Notebook: varying a minibinder against a bacterial GIY-YIG domain-containing protein

The target is a GIY-YIG domain-containing protein from Bacteria, and the stretch used here may be one domain of a longer protein. GIY-YIG domains are best known as the catalytic modules of certain nucleases. Every structure and every binding effect described below is computed; nothing has been measured.

Target sequence: MASKKKLTIQTSKRYAIKITRSAFKADRLVYVAVANAKLKYPHGKSRIVYIGTTKAGARRIASSAAYRAPELLGLYGVKDLSFYIITCSTRQAVKTWQKLESGLILSFKYLYGEPPKCNKKGKNQKWKDELEYFTRNRLEAIIKHYS

The starting binder is a minibinder of 84 residues, and it is the first working design. Starting sequence: GYELIERGKELFQFVGEELVKDDDDLDDDDVDMIVNLLEFLVLQNIDASPASDEEKEELKAMARELAAEKRAEFYRIVREKAAQ

Here is the predicted structure of the unmutated complex.
């Protein structure tokens, strides 16, 4: 038998997610926050502003703030955020959602030259064992899909 | 100039009020995401403004200081709610 199999990753065709009951916990989801406009990054442009594991209330508040920002600040800018949920299969004794979160952030850094704009509190993340669970090509495809 | 920082304060105040009303037991990590976004929005609007490069740098320093003060305030809000 070959070594460990890769974990599966679920996204939705409508930029919404499917959450199975067996995998669902509010704090075990990875979210990709996508702005209404592409942002400049060192190696290109992307609409992704954040990748992480936040609660529904935080996402609602962040979306409301983004919507009000142009009116309050008087200039056109990012005025909407869409949060897309990404999940993966489970594995005993492994926090798979943390591996997915890290793998997606690291893949974004590789593709665009720095972490998403709102992932400042993450410092200099480096690859550890994320690629034992997820293929590089799959992680990069997800990042490109949402950029 | 000065108006962008005052409007930024209003945006942070709106978010503070929403944090008080929220039911989802938000924590420090949620605050970090929210504050990072708010700071980003203010900085982006400073960059888009017609201000001189020198004024933009001064305004960005003020925006970063504002974000740091509000981060500490928002941590207190979510921690107090968690203690109840």
């Amino acid at each position: 038998m070959a070594s460990k199999k890769k974990l599966t990753i679920q996204t939705s065709k409508r930029y919404a997610i499917k959450i199975t009951r067996s995998a669902f916990k509010a704090d075990r989801l990875v979210y990709v926050a996508v702005a209404n406009a592409k942002l400049k990054y060192p190696h290109g442009k992307s609409r992704i502003v954040y990748i992480g594991t936040t609660k529904a209330g935080a996402r609602r508040i962040a979306s409301s703030a983004a919507y009000r920002a142009p009116e309050l600040l008087g200039l056109y800018g990012v005025k909407d955020l869409s949060f897309y949920i990404i999940t993966c299969s489970t594995r005993q004794a492994v926090k798979t959602w943390q591996k997915l979160e890290s793998g997606l952030i690291l893949s974004f850094k590789y593709l665009y030259g720095e972490p998403p704009k709102c992932n400042k509190k993450g410092k200099n993340q480096k690859w550890k064992d994320e690629l034992e669970y997820f293929t590089r090509n799959r992680l990069e495809a997800i990042i490109k899909h949402y950029s | 100039g000065y108006e962008l920082i005052e409007r930024g304060k209003e945006l942070f105040q709106f978010v503070g009020e929403e944090l008080v009303k929220d039911d989802d037991d938000l924590d420090d990590d949620d605050v970090d995401m929210i504050v990072n976004l708010l700071e980003f929005l203010v900085l982006q609007n400073i960059d888009a403004s017609p201000a001189s490069d020198e004024e933009k740098e001064e305004l960005k320093a003020m925006a970063r200081e504002l974000a740091a003060e509000k981060r500490a305030e928002f941590y207190r809000i979510v921690r107090e709610k968690a203690a109840q």

The site on the target centers on the helix that runs from A56 to L73. Its exposed face offers small and greasy residues (A58, I61, A62, A65, A66, A69, L72) next to basic ones (R60, R68). Beside it lie the strand residues L39, V49, Y50, L81 and F83, the loop residues K55, L75, V78, K117 and C118, and the lysines K120 and K121. The site is therefore an oily groove with a positively charged rim.

The binder covers it with two helices and the loop between them. In helix 1, L11, F14, V15 and L19 lie along the target helix. In the acidic loop, D22 and D27 form salt bridges with R60 and K55. In helix 2, M33, I34, L37, F40 and L41 fill the groove, while D30, D32 and E39 pair with target lysines. Each variant below is compared with the working design of that moment.

The first variant is D22S. D22 sits in the binder's loop, where it forms a salt bridge with target R60 and touches I61. Predicted binding is essentially unchanged, and the working design stays as it is. S22 keeps only a faint contact with I61, but binder D24 now forms a salt bridge with R60. That replacement may be why the loss of one acid costs little.

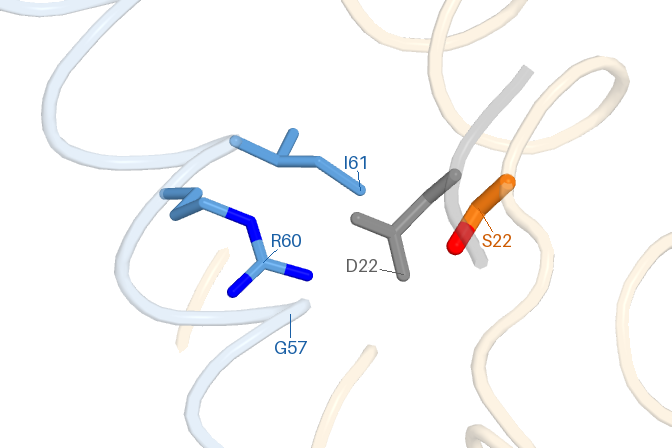
Binder D22S, with the old side chain in gray, the new one in orange and target residues G57, R60 and I61 in blue. The close-ups each come from a single predicted structure, whose polar contacts are dashed; the text goes by what most predictions agree on, which may be fewer bonds.

Next is L37E, in the middle of helix 2. L37 is buried against target A62, L81 and C118. The variant is a far poorer predicted binder and is set aside. The model no longer places the binder reliably, so no new contacts can be read. A likely reason is that a charged carboxylate is costly to bury among greasy neighbors.

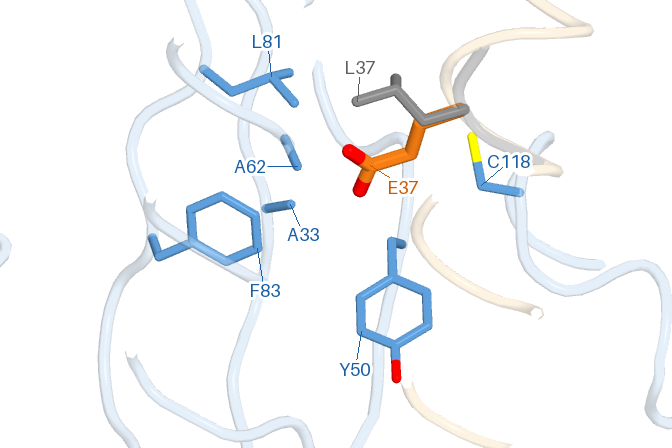
Binder L37E laid onto the earlier design's pose, with target residues A33, Y50, A62, L81, F83 and C118.

The next variant is F14W/N36I. F14, on helix 1, lies against target S64 and R68. N36, on helix 2, contacts C118 and hydrogen-bonds to its backbone through the side chain. The pair is predicted to weaken binding, and the working design is kept. W14 holds the old contacts and adds A65, whereas I36 touches C118 and K120 without the hydrogen bond. Isoleucine's side chain cannot make one, which may contribute, but the two substitutions are not separated here.

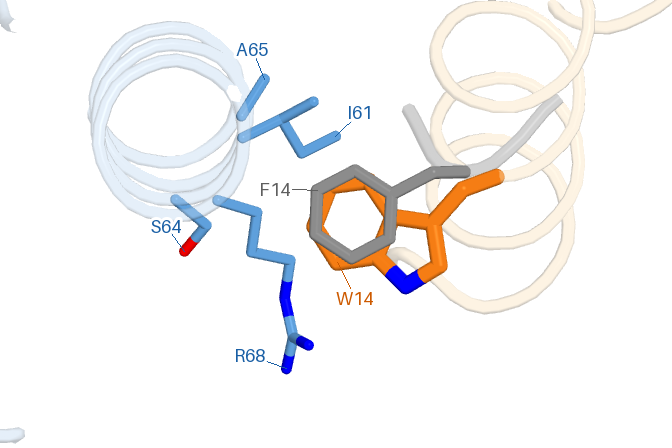
Binder F14W beside target residues I61, S64, A65 and R68.

L37Q/A48M returns to position 37, where leucine still meets A62, L81 and C118, and adds a change near the end of helix 2, where A48 only grazes target L75. Affinity is expected to fall sharply, and the variant is not carried forward. Again the model gives no dependable placement. Glutamine is uncharged but still polar, so it probably suits the oily pocket poorly; any part played by M48 is unknown.

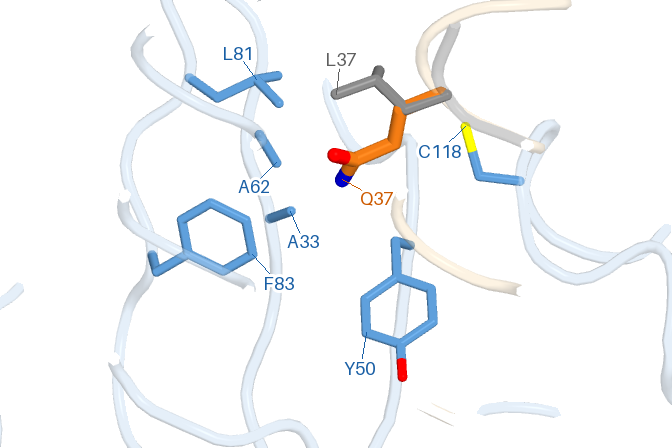
Binder L37Q laid onto the earlier design's pose, with target residues A33, Y50, A62, L81, F83 and C118.

L41P changes another helix 2 residue, one that rests against target A66, A69 and V78. Predicted binding is greatly reduced, and the working design stands. P41 touches L73 instead, and helix 1 shifts its contacts too: L11 loses A65, and E18 loses both its salt bridge with R60 and its contact with I61. Proline tends to disrupt helices, which could explain why the damage spreads beyond one side chain.

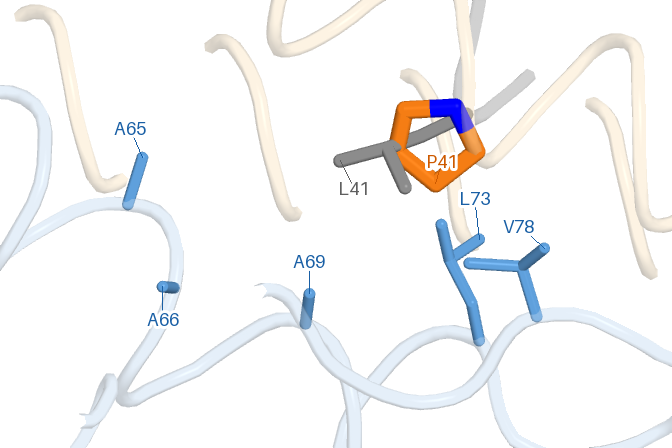
Binder L41P with target residues A65, A66, A69, L73 and V78.

D22F revisits the loop position that pairs with R60 and touches I61, this time with a large aromatic side chain. The variant ranks about level with the working design, which remains in place. F22 lies against G57, R60 and I61, while the salt bridge between binder E18 and R60 disappears. New nonpolar contact may offset the lost charge pairing.

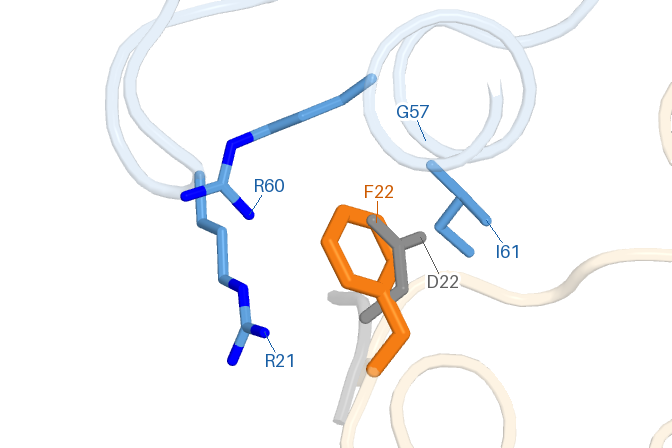
Binder D22F with target residues R21, G57, R60 and I61.

In F14Y/L37I, the first substitution is at the helix 1 residue that lies against S64 and R68, and the second at the helix 2 residue that meets A62, L81 and C118. The variant is a better predicted binder and becomes the working design. Y14 keeps both contacts and adds a hydrogen bond to S64, while I37 keeps L81 and C118 but loses A62. Tyrosine's hydroxyl suits a polar neighbor such as S64, though the gain belongs to the pair until the two are tested apart.

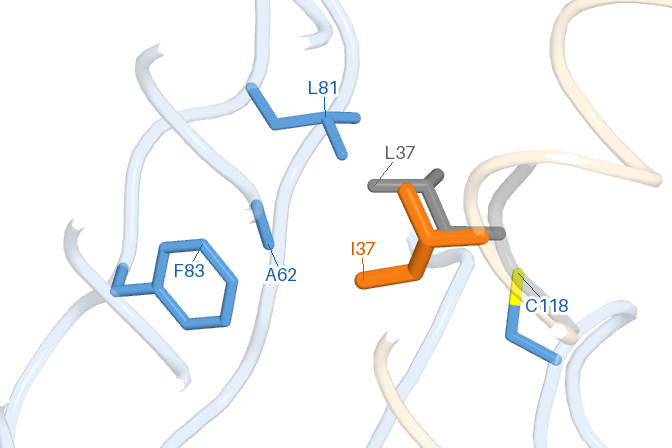
Binder L37I with target residues A62, L81, F83 and C118.

L38V is a single substitution on helix 2, at a residue that has only a glancing contact with target A65. Predicted binding is improved, and V38 is carried forward. The new side chain touches A65 just as lightly. Elsewhere, L11 gains contact with A69 and D29 loses a salt bridge with K121. These small shifts do not clearly explain the gain.

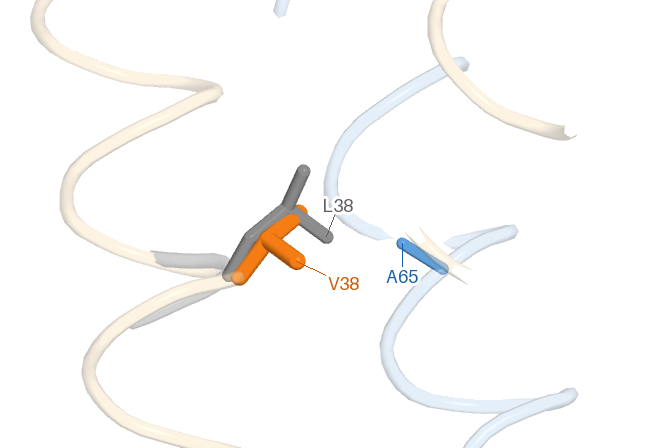
Binder L38V beside target residue A65.

L11I/F40W alters both helices. L11 sits against target A65, A69 and L72, and F40 covers L39, V49, V78, K117 and C118. The variant is predicted to bind far more weakly, so the working design is retained. Oddly, W40 keeps every listed contact of F40, and I11 even adds L73. The contacts do not explain the fall, and it cannot be assigned to either substitution.

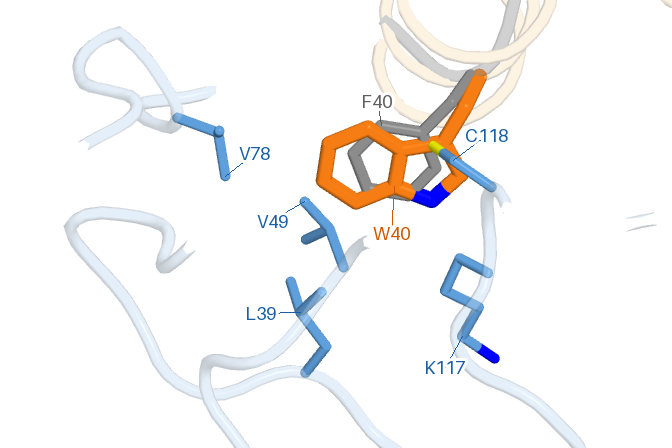
Binder F40W with target residues L39, V49, V78, K117 and C118.

I34L/V42P places two changes on helix 2. I34 contacts target A58 and I61, and V42 rests against L73. Affinity is expected to drop steeply, and the variant is dropped. L34 gains A62, but P42 almost loses L73, and L11, L41 and N45 each give up a contact. Proline's poor fit within a helix is a plausible cause, although this variant alone does not clear L34.

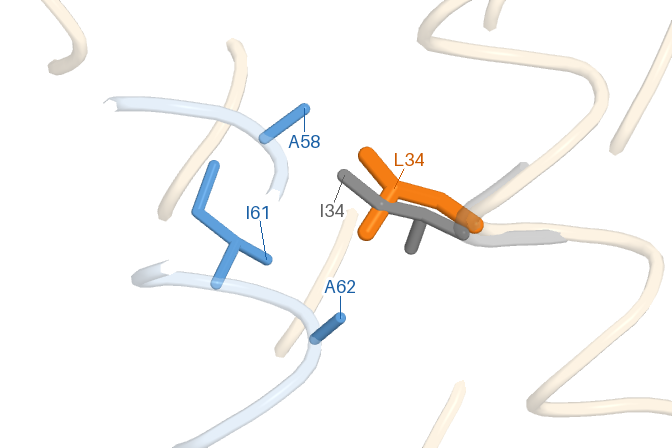
Binder I34L with target residues A58, I61 and A62.

L19I/D25Q/I37F makes three changes. L19, on helix 1, touches target I61; D25, in the loop, makes a hydrogen bond from its backbone to K55; and I37 contacts A62, L81 and C118. The result is a much poorer predicted binder, and the working design does not change. I19 keeps I61 and adds R60, Q25 has no lasting contact, and F37 exchanges A62 and C118 for I61 and A65. Phenylalanine's larger ring may not fit where I37 sat, but the three effects remain entangled.

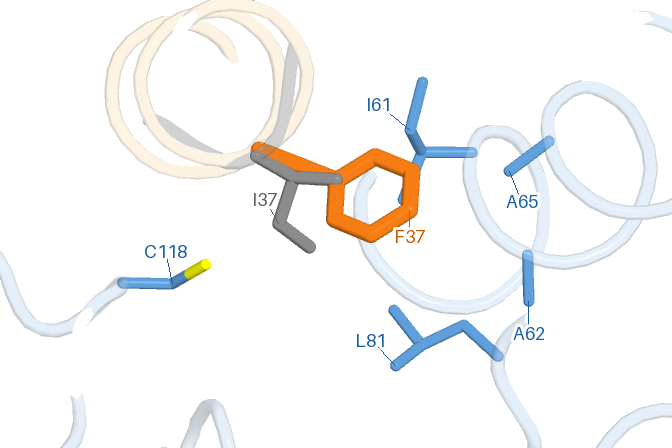
Binder I37F with target residues I61, A62, A65, L81 and C118.

I34L now appears alone, at the position that touches A58 and I61. Predicted binding holds steady, and I34 stays in the working design. L34 again reaches A62 as well, while L19 loses I61. The two side chains are equally greasy and the same size, which fits the neutral result. It also makes V42P the likelier source of the earlier drop with I34L/V42P.

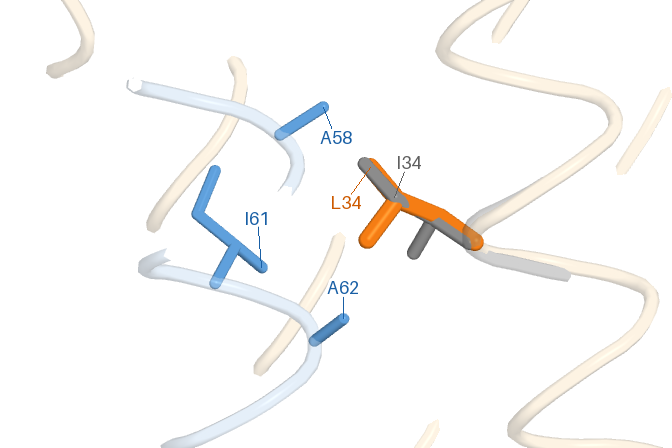
Binder I34L, tested alone, with target residues A58, I61 and A62.

F40I isolates position 40, where phenylalanine spans L39, V49, V78, K117 and C118. The substitution is predicted to weaken binding, and F40 is kept. I40 still meets K117 and C118 but no longer reaches L39, V49 or V78. Isoleucine is smaller and lacks the aromatic ring, so it probably leaves part of this surface uncovered.

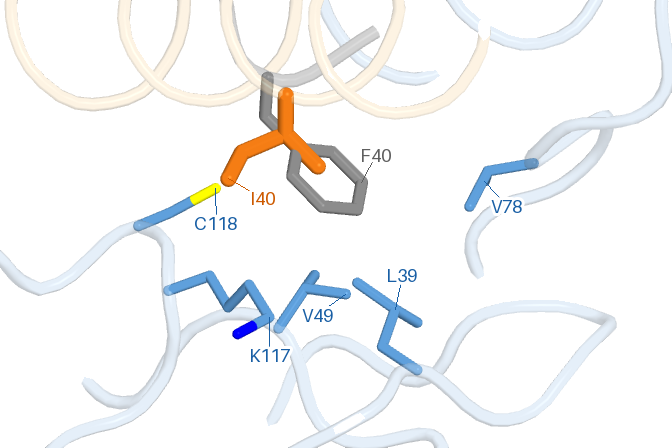
Binder F40I with target residues L39, V49, V78, K117 and C118.

D24E/L26F/I37L combines two loop changes with one on helix 2. D24 contacts G57 and hydrogen-bonds to its backbone, L26 covers K55, G57 and A58, and I37 touches A62, L81 and C118. The combination is predicted to strengthen binding and becomes the working design. E24 lies along K55 and bonds to the backbones of A56 and G57, F26 covers G57, A58 and I61, and L37 keeps the contacts of I37. The longer acid can reach more of the loop, but the gain is still shared among three substitutions.

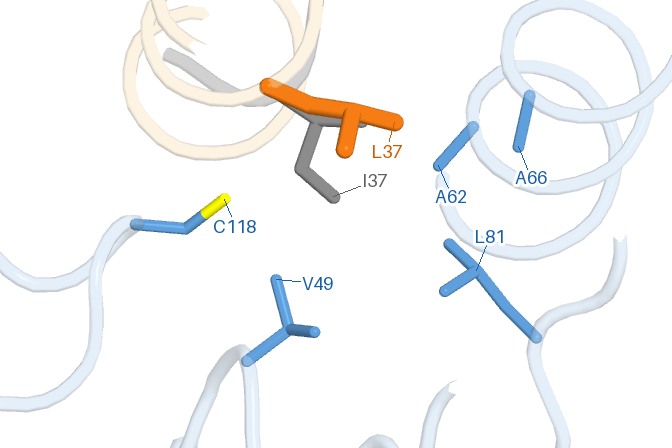
Binder I37L with target residues V49, A62, A66, L81 and C118.

E24D/F26L reverses the two loop changes while leaving L37 in place. E24 contacts K55 and the backbones of A56 and G57; F26 covers G57, A58 and I61. Predicted binding is about the same, and the working design keeps E24 and F26. D24 returns to G57 and pairs with target R21, and L26 recovers K55 but loses I61. Since undoing both loop changes costs little, the previous gain may rest largely on the return of leucine at 37.

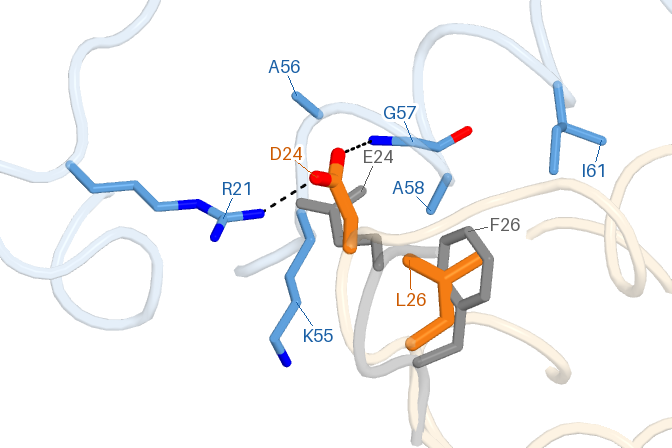
Binder E24D and F26L with target residues R21, K55, A56, G57, A58 and I61.

L4Y/M33T/F40W touches three places. L4, on helix 1, just brushes target L73; M33, on helix 2, fills the space between Y50, T54, A58 and F83; and F40 now contacts L39 and K117. The variant is predicted to bind far less well and is rejected. The model offers no reliable arrangement to inspect. Threonine is shorter and more polar than methionine and may leave that greasy space underfilled, but the blame cannot be divided.

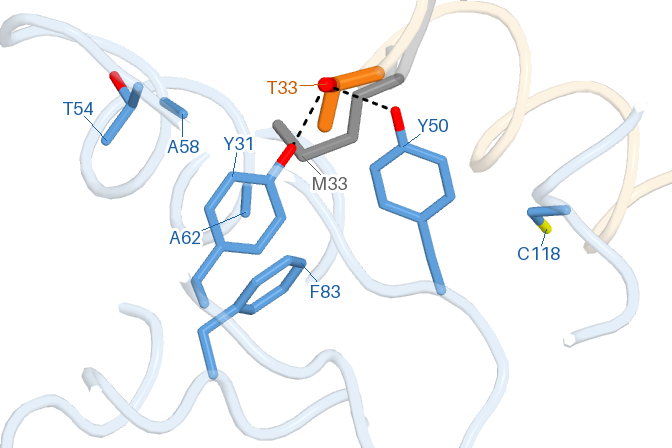
Binder M33T with target residues Y31, Y50, T54, A58, A62, F83 and C118.

E24F/F40Q changes the loop acid that contacts K55 and the backbones of A56 and G57, together with the helix 2 aromatic that meets L39 and K117. Predicted binding is strongly reduced, and the working design remains. F24 still touches A56 and G57 but has lost the hydrogen bonds, and Q40 keeps K117 but not L39. The salt bridges from D32 to K121 and from E39 to K120 also vanish. Both substitutions remove favorable chemistry, a charge in one case and a greasy ring in the other, so either could contribute.

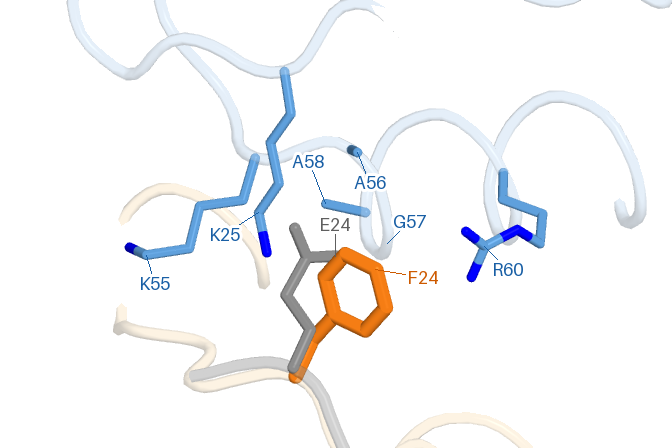
Binder E24F with target residues K25, K55, A56, G57, A58 and R60.

V15L/N36F/L37M alters one residue on helix 1 and two on helix 2. V15 touches target I61; N36 contacts C118 and K120 and hydrogen-bonds to the backbone of C118; L37 meets A62, L81 and C118. Affinity is expected to be much reduced, and the variant goes no further. L15 moves to A65, F36 keeps only C118, and M37 holds A62 but trades L81 and C118 for F83. Phenylalanine cannot replace asparagine's side-chain hydrogen bond, one possible factor among three changes.

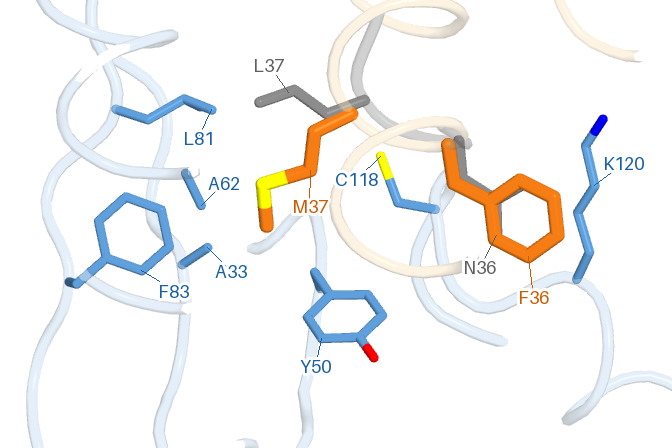
Binder L37M and N36F with target residues A33, Y50, A62, L81, F83, C118 and K120.

I34W/N36F puts two large aromatics on helix 2. I34 sits against A58 and I61, and N36 again contacts C118 and K120 and bonds to the C118 backbone. This is a far poorer predicted binder, and the working design is left intact. No trustworthy placement emerges, so the new contacts are unknown. Tryptophan is much bulkier than the isoleucine or leucine accepted at 34, and crowding is a reasonable suspicion, though F36 may matter as well.

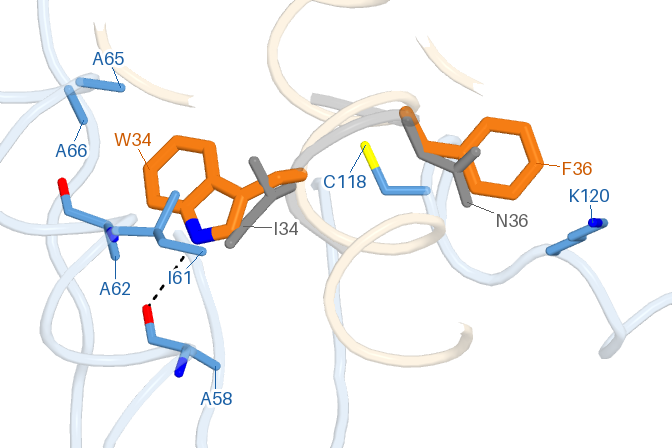
Binder I34W and N36F with target residues A58, I61, A62, A65, A66, C118 and K120.

The best design is therefore the one that carries F14Y, D24E, L26F and L38V relative to the start, with leucine back at 37. It is a far better predicted binder than the starting design. Final sequence: GYELIERGKELFQYVGEELVKDDEDFDDDDVDMIVNLVEFLVLQNIDASPASDEEKEELKAMARELAAEKRAEFYRIVREKAAQ

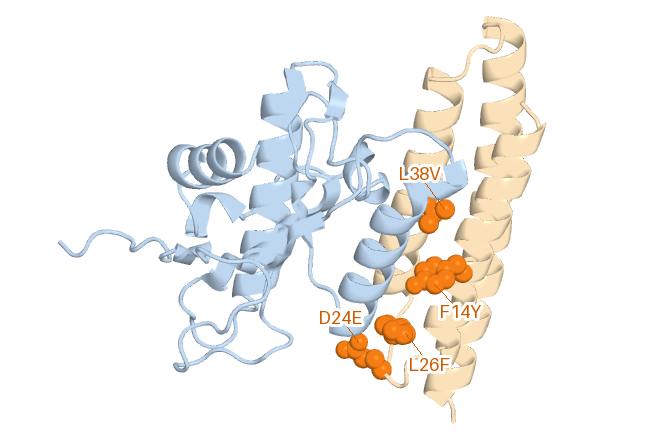
The whole final complex, with the target in pale blue, the binder in pale orange and the side chains that differ from the start as orange spheres.

What this target wants, as far as the predictions show, is a greasy ridge framed by acids. The center of the ridge is binder position 37, against A62, L81 and C118. Leucine is favored there, and isoleucine appears in one improved pair. Glutamate alone is strongly disfavored, and glutamine, phenylalanine and methionine appear only in combinations that fall sharply. Position 40 favors phenylalanine over L39 and K117: isoleucine alone is worse, and tryptophan and glutamine occur only in much weaker combinations. Position 34 accepts isoleucine or leucine against A58 and I61. M33 and L11 are best left as they are, since their replacements were tried only in combinations that did badly.

Around that ridge, polar chemistry has its place. N36 hydrogen-bonds to the C118 backbone, and every variant that replaces it with a greasy residue is predicted to be worse, though never in isolation. At position 14, tyrosine near S64 and R68 belongs to an improved pair. Acids suit the basic rim of K55, R60, K120 and K121, but not every one is essential: D22 can become serine or phenylalanine at little predicted cost. At 24, aspartate and glutamate look similar when position 26 changes alongside. Valine at 38 is favored for reasons the contacts do not reveal.

The predictions advise against polar or charged side chains at 37 and against proline within helix 2, clearly at 41 and probably at 42. Bulky aromatics at 34 or 36 also look risky. One untested concern remains: binder R71 lies close to target K120, and like charges repel, so a neutral or acidic residue there would be a sensible idea to examine.